Designing a nanobody against the phosphocarrier protein HPr

HPr is a small bacterial protein that passes a phosphoryl group between components of a sugar uptake system. The site in this design run was an area of its surface formed mostly by strands and loops, with helical residues alongside.

The target sequence was: MVKKLVKVNLKTGLHARPAALFVQEANKFSCDISIEKDEKVVNAKSIMGIMSLAINSGSEIYIITDGVDEEQAAERLAELVSQED

The binder was a nanobody, a single antibody domain, which started as: QVQLQESGGGLVQAGGSLRLSCTTSGFPFSVYDISWFRQAPGEEREFVGAISAEDGSTDYADSVKGRFTISRDNAKNTFYLQMNSLKTEDTAVYYCAKIRQNGDYSDVSGVSYWGQGTQVTVSS

Backbone model:
């Protein structure tokens, strides 16, 4: 299991199109993936889950992965949200 | 490290009650379904019941419906199996199980992690 702290640097945070892209990327991995923000945890493979966290730019979140490709998933998803667009 | 620890098993007379506990750690408690399975000697593990992470709804095998109740305590990361009106047919090792995302909570193939099990013995 990997639990990785990351700052969201996307200008719009994880709303709408960025959230959809994040979920699409998360679904490419076979491991279980969750996001934690402010002690609330959601399924990262669910667009409804991600949207419910209202993740704005500058937020700190945990990416939590568990499975055979957990390290690759954590690295890729952290990279996706930490880049500036 | 993902851990599931069952406790509360023992010997009880038919018609009696037991409450099993499953204490969990090392995973986000609130986003996974948890199931109880049991295994009698010489049998395969069979589904007993489950509690949904999404809305806390429960589902039970027909053989235990109306007698067994699953609940959870989010503050303690603990799930419970209350077993009432126990029958000798309920004698088994009882396992709590973490169900993977999109896994079938009623089937062993949906399980990502097992507890060590706790023995329940119902005497007539």

Residues are numbered sequentially along each chain, without an antibody numbering scheme. All structures and effects on binding came from evaluating computer models, and none was measured. Each variant was made from the best design so far, called the reference, and compared with it. The first reference was the starting nanobody, which could not be placed on HPr with any confidence.

Tyr32Phe, in the nanobody's CDR1 loop, was predicted to bind far more tightly and became the reference. The nanobody now had a defined position on HPr, with Phe32 resting against target Asp32. The replacement removed only a hydroxyl group, so that polar tip may have been hard to accommodate, although there was no reliable starting complex in which to check this.

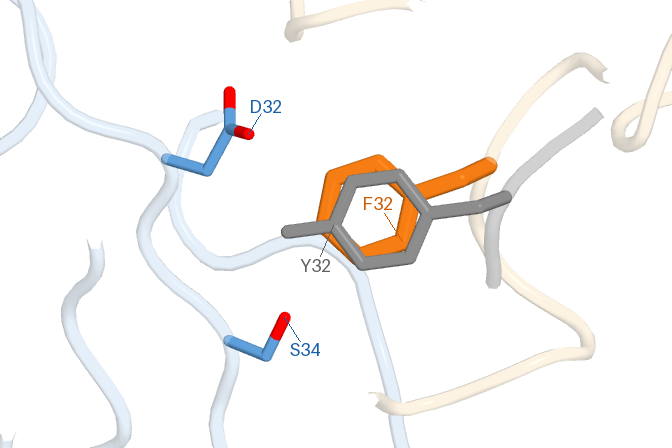
Tyr32Phe near target Asp32 and Ser34, with the old side chain in gray, the new one in orange and target residues in blue, as in all the close-ups. Throughout, dashed lines are the polar contacts of just the one model drawn; only those that persist from model to model count as bonds in the text.

Tyr113Met, in the CDR3 loop, was disfavored by the calculation. In the reference, Tyr113 lay against target Asp66 and formed a hydrogen bond with it. Methionine, which is flexible and has no side-chain donor to offer a carboxylate, made no lasting contact with HPr.

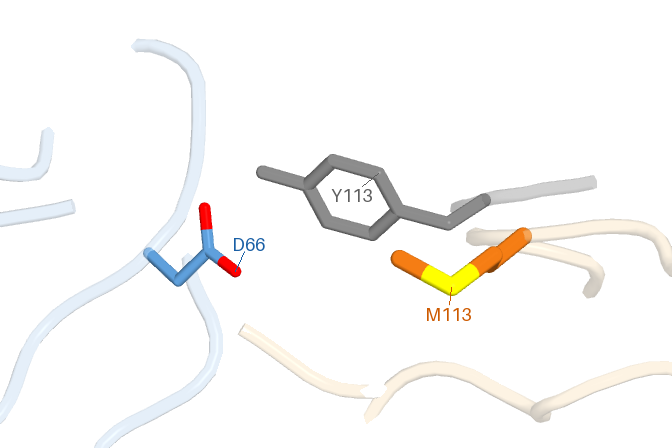
Tyr113Met shown with target Asp66.

Tyr113Ile was also predicted to bind more weakly than the reference. Both the hydrogen bond and the packing with target Asp66 disappeared, and nothing consistent replaced them. A short, branched hydrocarbon probably had neither the reach nor the polarity for this acidic partner, and Tyr113 stayed.

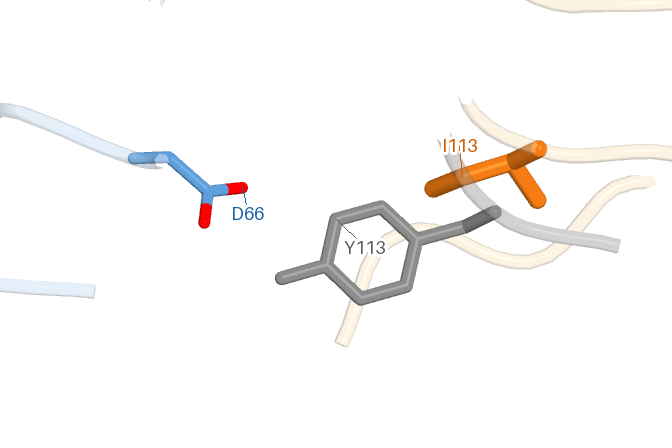
Tyr113Ile shown with target Asp66.

The calculation strongly disfavored Gln101Trp, another CDR3 replacement. Gln101 had nestled among target Asp32, Ile33, Asn43 and Lys45. Its backbone formed a hydrogen bond with Asp32, while its side chain bonded to Asn43 and to the backbone of Ile33. With tryptophan, the nanobody could no longer be placed reliably, suggesting that the bulky indole did not fit where the slim amide had.

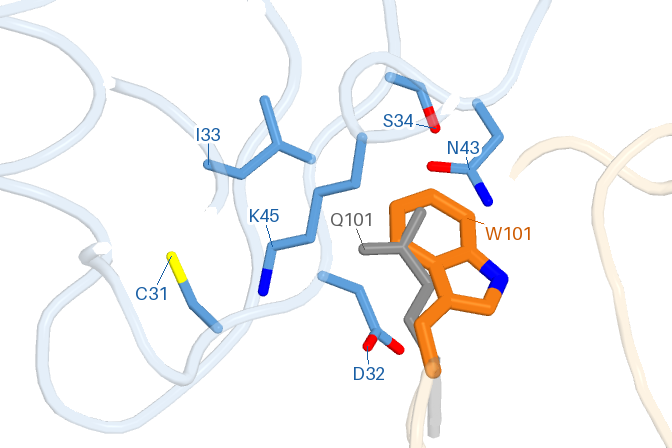
Gln101Trp among target residues including Asp32, Ile33, Asn43 and Lys45.

With Gln101Arg, predicted binding was far weaker. The hydrogen bonds that glutamine made with target Asp32, Ile33 and Asn43 gave way to a complex too uncertain to interpret. Arginine could in principle pair with Asp32, but its extra length and a positive charge near target Lys45 may have counted against it.

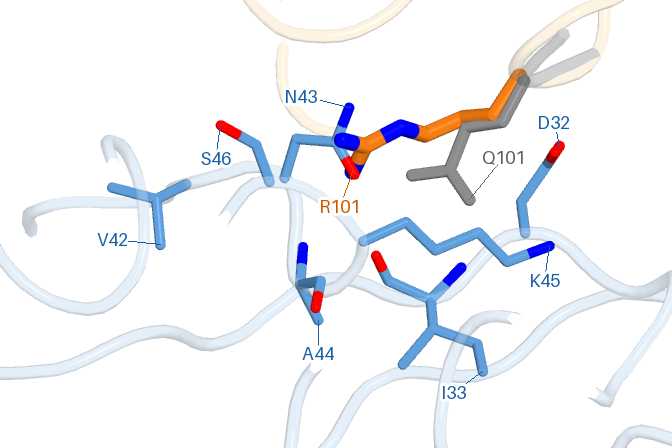
Gln101Arg laid onto the earlier design's pose, with target residues including Asp32, Ile33, Asn43 and Lys45.

Gln101Leu was strongly disfavored by the calculation as well, and it too left the nanobody without a dependable placement. Leucine is close to glutamine in size, so bulk alone was an unlikely explanation. More plausibly, its nonpolar side chain could not replace the hydrogen bonds to target Asn43 and the Ile33 backbone.

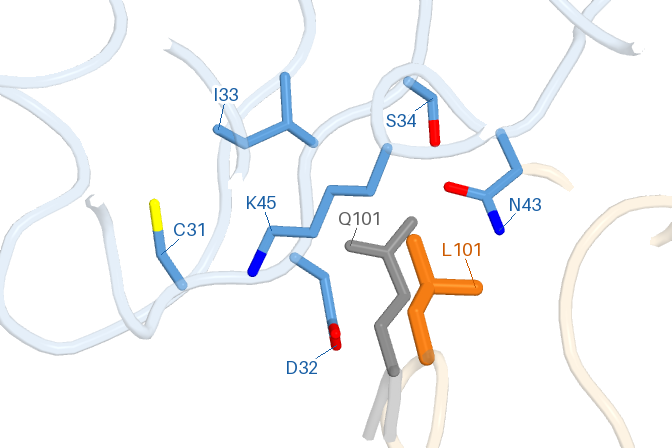
Gln101Leu with target Asp32, Ile33, Asn43, Lys45 and their neighbors.

Gln101Tyr was predicted to bind far more weakly than the reference. No trustworthy arrangement emerged to replace the glutamine's contacts with target Asp32, Ile33, Asn43 and Lys45. Tyrosine can form hydrogen bonds, but its hydroxyl sits at the far end of a rigid ring, presumably out of position for the partners that the amide reached.

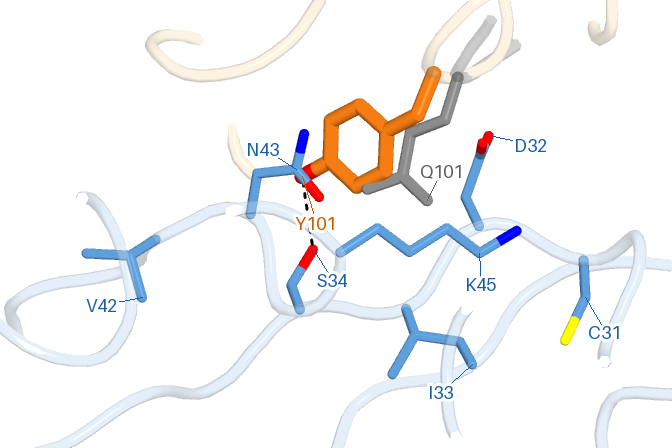
Gln101Tyr with surrounding target residues, among them Asp32, Ile33, Asn43 and Lys45.

At the neighboring position, Asn102Gln left predicted binding essentially unchanged. Asn102 had only grazed target Asn27 and Lys45, whereas glutamine, one methylene group longer, formed hydrogen bonds with them. The new bonds brought no clear advantage, perhaps because ordering a longer side chain and displacing water offset the gain. The reference kept Asn102.

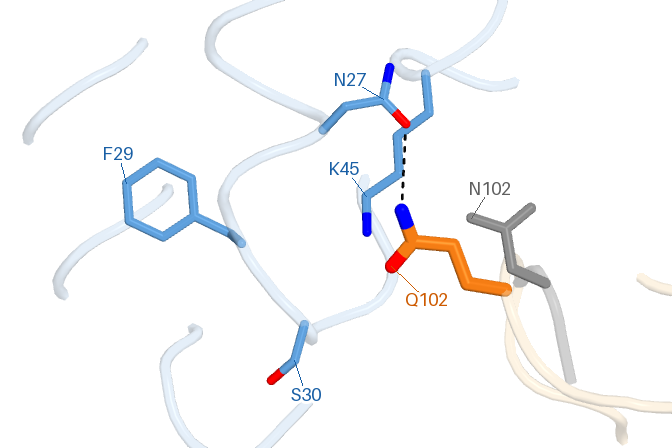
Asn102Gln beside target Asn27, Phe29, Ser30 and Lys45.

Gln101His was disfavored by the calculation, though less severely than the earlier replacements there. Histidine preserved the backbone hydrogen bond to target Asp32 and the bonds to Asn43 and the Ile33 backbone. However, it no longer fitted closely against target Ile33 or Lys45, and the nanobody's Tyr113 lost its packing with target Asp66. The ring nitrogens appeared to imitate the amide's chemistry better than the ring matched its shape.

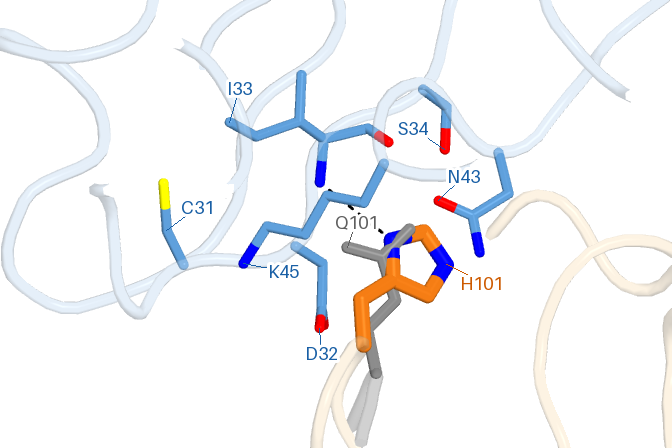
Gln101His among target residues including Asp32, Ile33, Asn43 and Lys45.

Back in CDR1, Phe32Leu was strongly favored by the calculation and was carried forward as the new reference. Phenylalanine had touched target Asp32, yet leucine made no persistent contact with HPr. The added contacts appeared elsewhere in the loop, where the nanobody's Phe27 now lay against target Met1 and Asp66. The benefit was probably indirect, with a smaller residue at position 32 letting CDR1 settle better onto the surface.

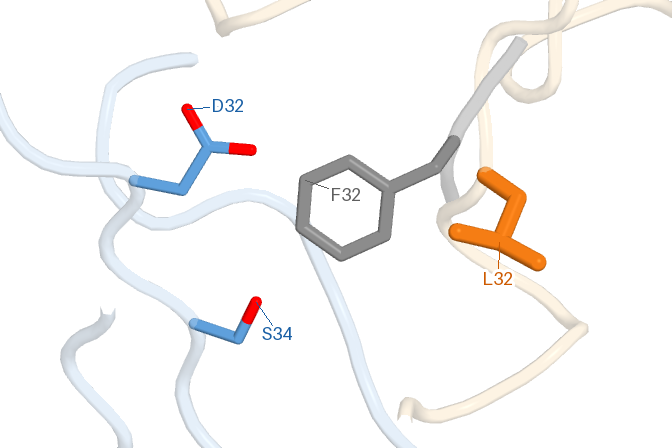
Phe32Leu shown with target Asp32 and Ser34.

Against this reference, Tyr113Asn was predicted to bind more weakly. Tyrosine had still been leaning on target Asp66 and hydrogen bonding to it, while asparagine found no stable partner. Since asparagine can donate hydrogen bonds, the result suggested that polarity was not enough without the reach of the aromatic ring.

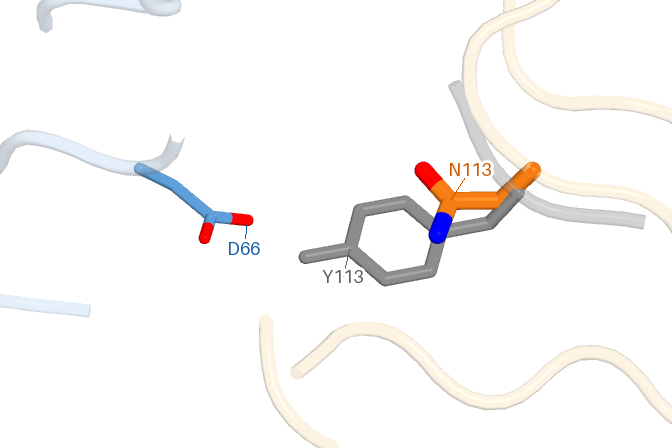
Tyr113Asn shown with target Asp66.

The calculation disfavored Asn102Tyr. In the Leu32 reference, the nanobody's Asn102 formed a hydrogen bond with target Asn27. Tyrosine gave up that bond and rested against target Lys45 instead. Aromatic rings often sit well along a lysine side chain, but here that contact apparently did not repay the loss.

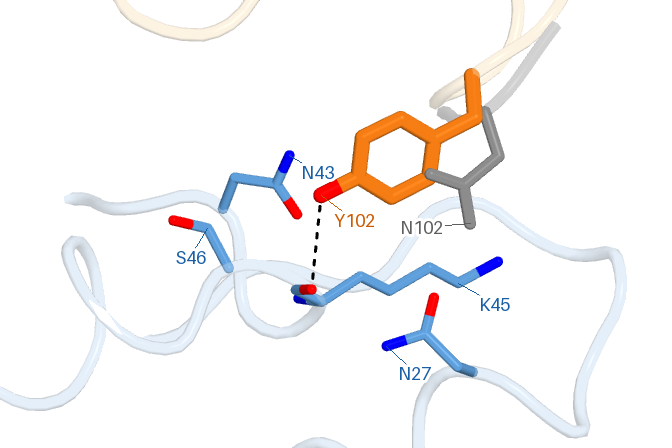
Asn102Tyr beside target Asn27, Asn43, Lys45 and Ser46.

Ile99His, also in CDR3, was predicted to bind far more weakly. Both isoleucine and histidine only brushed target Asp32, so the contacts did not explain the large drop. One possibility is that a polar ring in place of a branched hydrocarbon disturbed the loop's own structure.

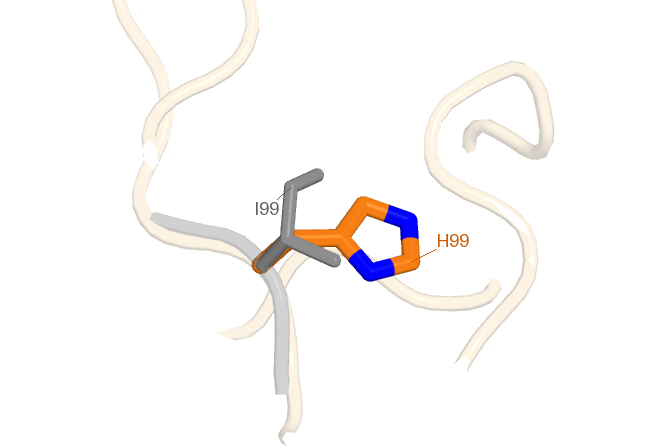
Ile99His, with no target residue near enough to be drawn.

Asn102Asp was disfavored by the calculation. The hydrogen bond to target Asn27 was lost, leaving aspartate with a marginal contact to target Ser30. Next door, the nanobody's Gln101 also lost its close fit against target Ile33 and Lys45. Aspartate has nearly the shape of asparagine, so its charge or its lack of a side-chain donor was the likely cause.

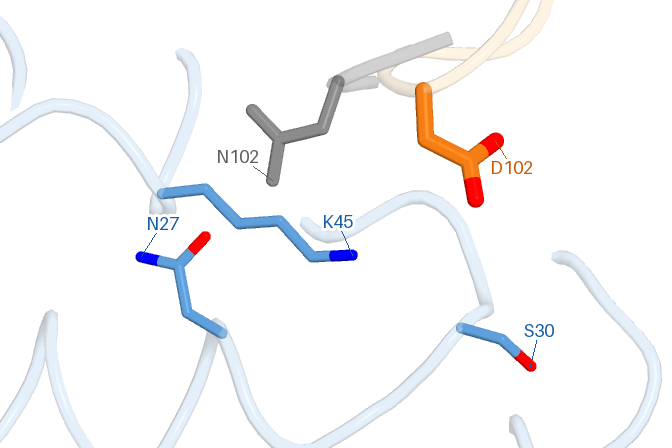
Asn102Asp with target Asn27, Ser30 and Lys45.

Weaker binding was also predicted for Asn102Ser. Serine likewise traded the bond to target Asn27 for a faint touch on target Ser30, and the nanobody's Gln101 again lost its packing with target Ile33 and Lys45. Serine is neutral, so negative charge could not account for both results. The missing amide was the simpler shared explanation.

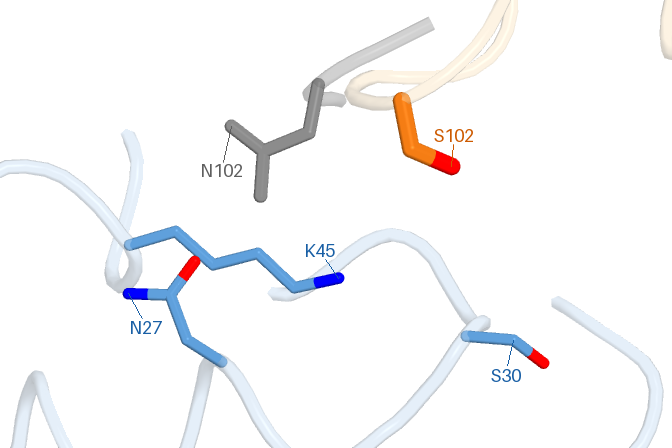
Asn102Ser with target Asn27, Ser30 and Lys45.

Pro28Ile, in CDR1, was predicted to bind more weakly than the reference. Isoleucine kept proline's contact with target Val41 and also reached target Ile64. Elsewhere, though, the nanobody's Phe27 came away from target Met1 and Asp66, and its Tyr113 lost the hydrogen bond to Asp66. Proline restricts the backbone, and the loop shape it supported may have been worth more than extra hydrophobic contact.

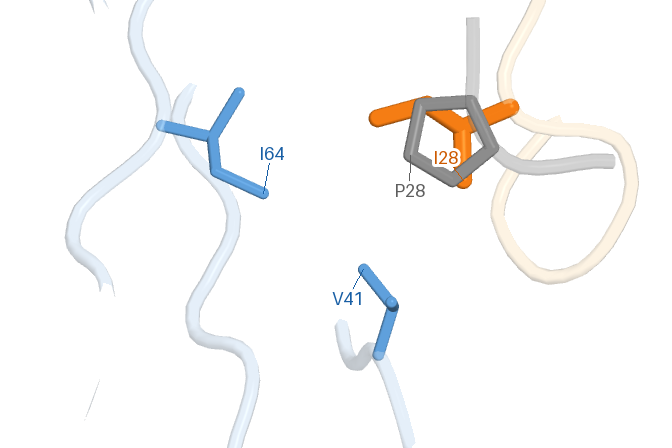
Pro28Ile next to target Val41 and Ile64.

Gln101Glu was strongly disfavored by the calculation. Glutamate kept the backbone hydrogen bond to target Asp32 and the bond to the Ile33 backbone, and it gained a salt bridge with target Lys45. But it lost the hydrogen bond to Asn43 and the packing with Ile33, and it brought a negative charge close to Asp32. The nanobody's Phe27 also exchanged its contact with target Met1 for one with Asp32. Repulsion between the carboxylates, together with the loss of the amide, probably outweighed the salt bridge.

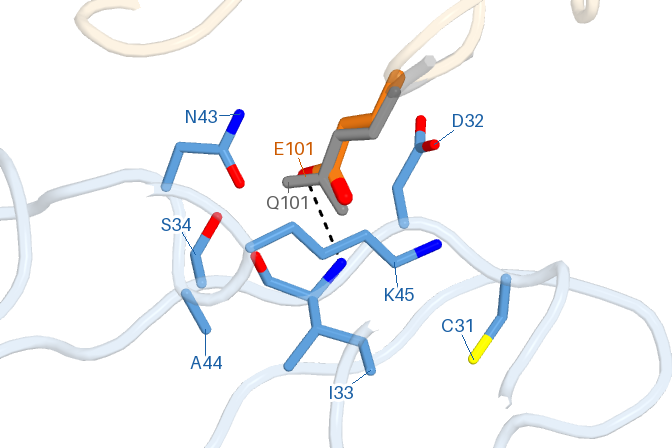
Gln101Glu among target residues including Asp32, Ile33, Asn43 and Lys45.

For Ile99Ala, the prediction was weaker binding. Alanine, like isoleucine, hardly met target Asp32, but the nanobody's Gln101 no longer sat snugly against target Ile33 and Asn43. Taken with the histidine variant, this suggested that Ile99 helped hold CDR3 in shape, a job that neither a small side chain nor a polar ring did as well.

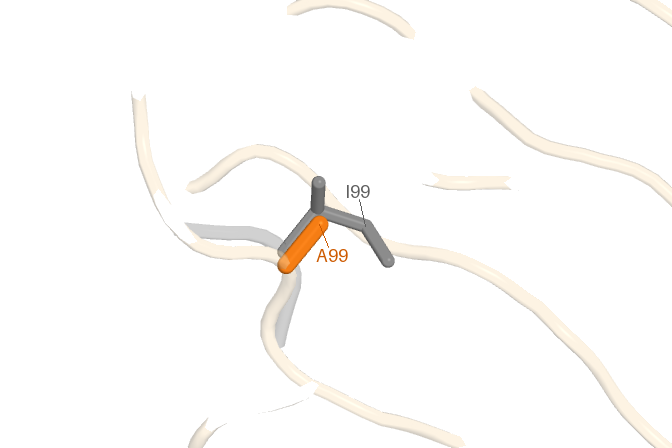
Ile99Ala, with no target residue within drawing range.

The best design overall was the Phe32Leu variant, which differed from the starting nanobody by the single net replacement Tyr32Leu. It was predicted to bind far more tightly than the start, although confidence in its modelled interface was only moderate.

Its sequence was: QVQLQESGGGLVQAGGSLRLSCTTSGFPFSVLDISWFRQAPGEEREFVGAISAEDGSTDYADSVKGRFTISRDNAKNTFYLQMNSLKTEDTAVYYCAKIRQNGDYSDVSGVSYWGQGTQVTVSS

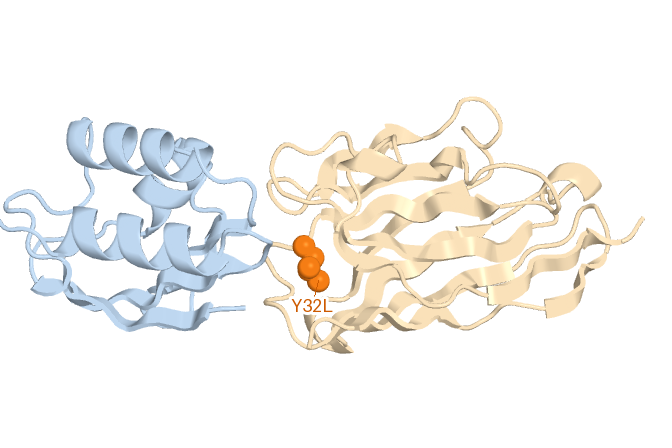
The whole final complex, with HPr in pale blue, the nanobody in pale orange and Leu32, the side chain changed by Tyr32Leu, as orange spheres.

For this site on HPr, the predictions favored a binder built around a neutral, closely fitted polar contact. The nanobody's Gln101 supplied it, hydrogen bonding to target Asp32, Ile33 and Asn43 while lying against Lys45. Histidine was only a partial substitute, and larger aromatic, nonpolar or charged side chains were strongly disfavored. Position 102 did best with an amide able to reach target Asn27, with glutamine about equal to asparagine in the Phe32 design where it was tried. At position 113, the calculation preferred tyrosine, whose ring and hydroxyl suited target Asp66.

Other nanobody residues completed the modelled interface but were never varied. Lys98 formed a salt bridge with target Asp32, Ser30 bonded to the backbone of target Val41, Val31 lay against target Val41 and Val42, and Phe27 covered target Met1 and Asp66.

The predictions also favored residues that seemed to position the loops: leucine over an aromatic ring at nanobody position 32, proline at 28 against target Val41, and isoleucine at 99. They argued against placing an acid beside target Asp32, and against gaining a local contact at the cost of those already made by the nanobody's Phe27, Gln101 and Tyr113.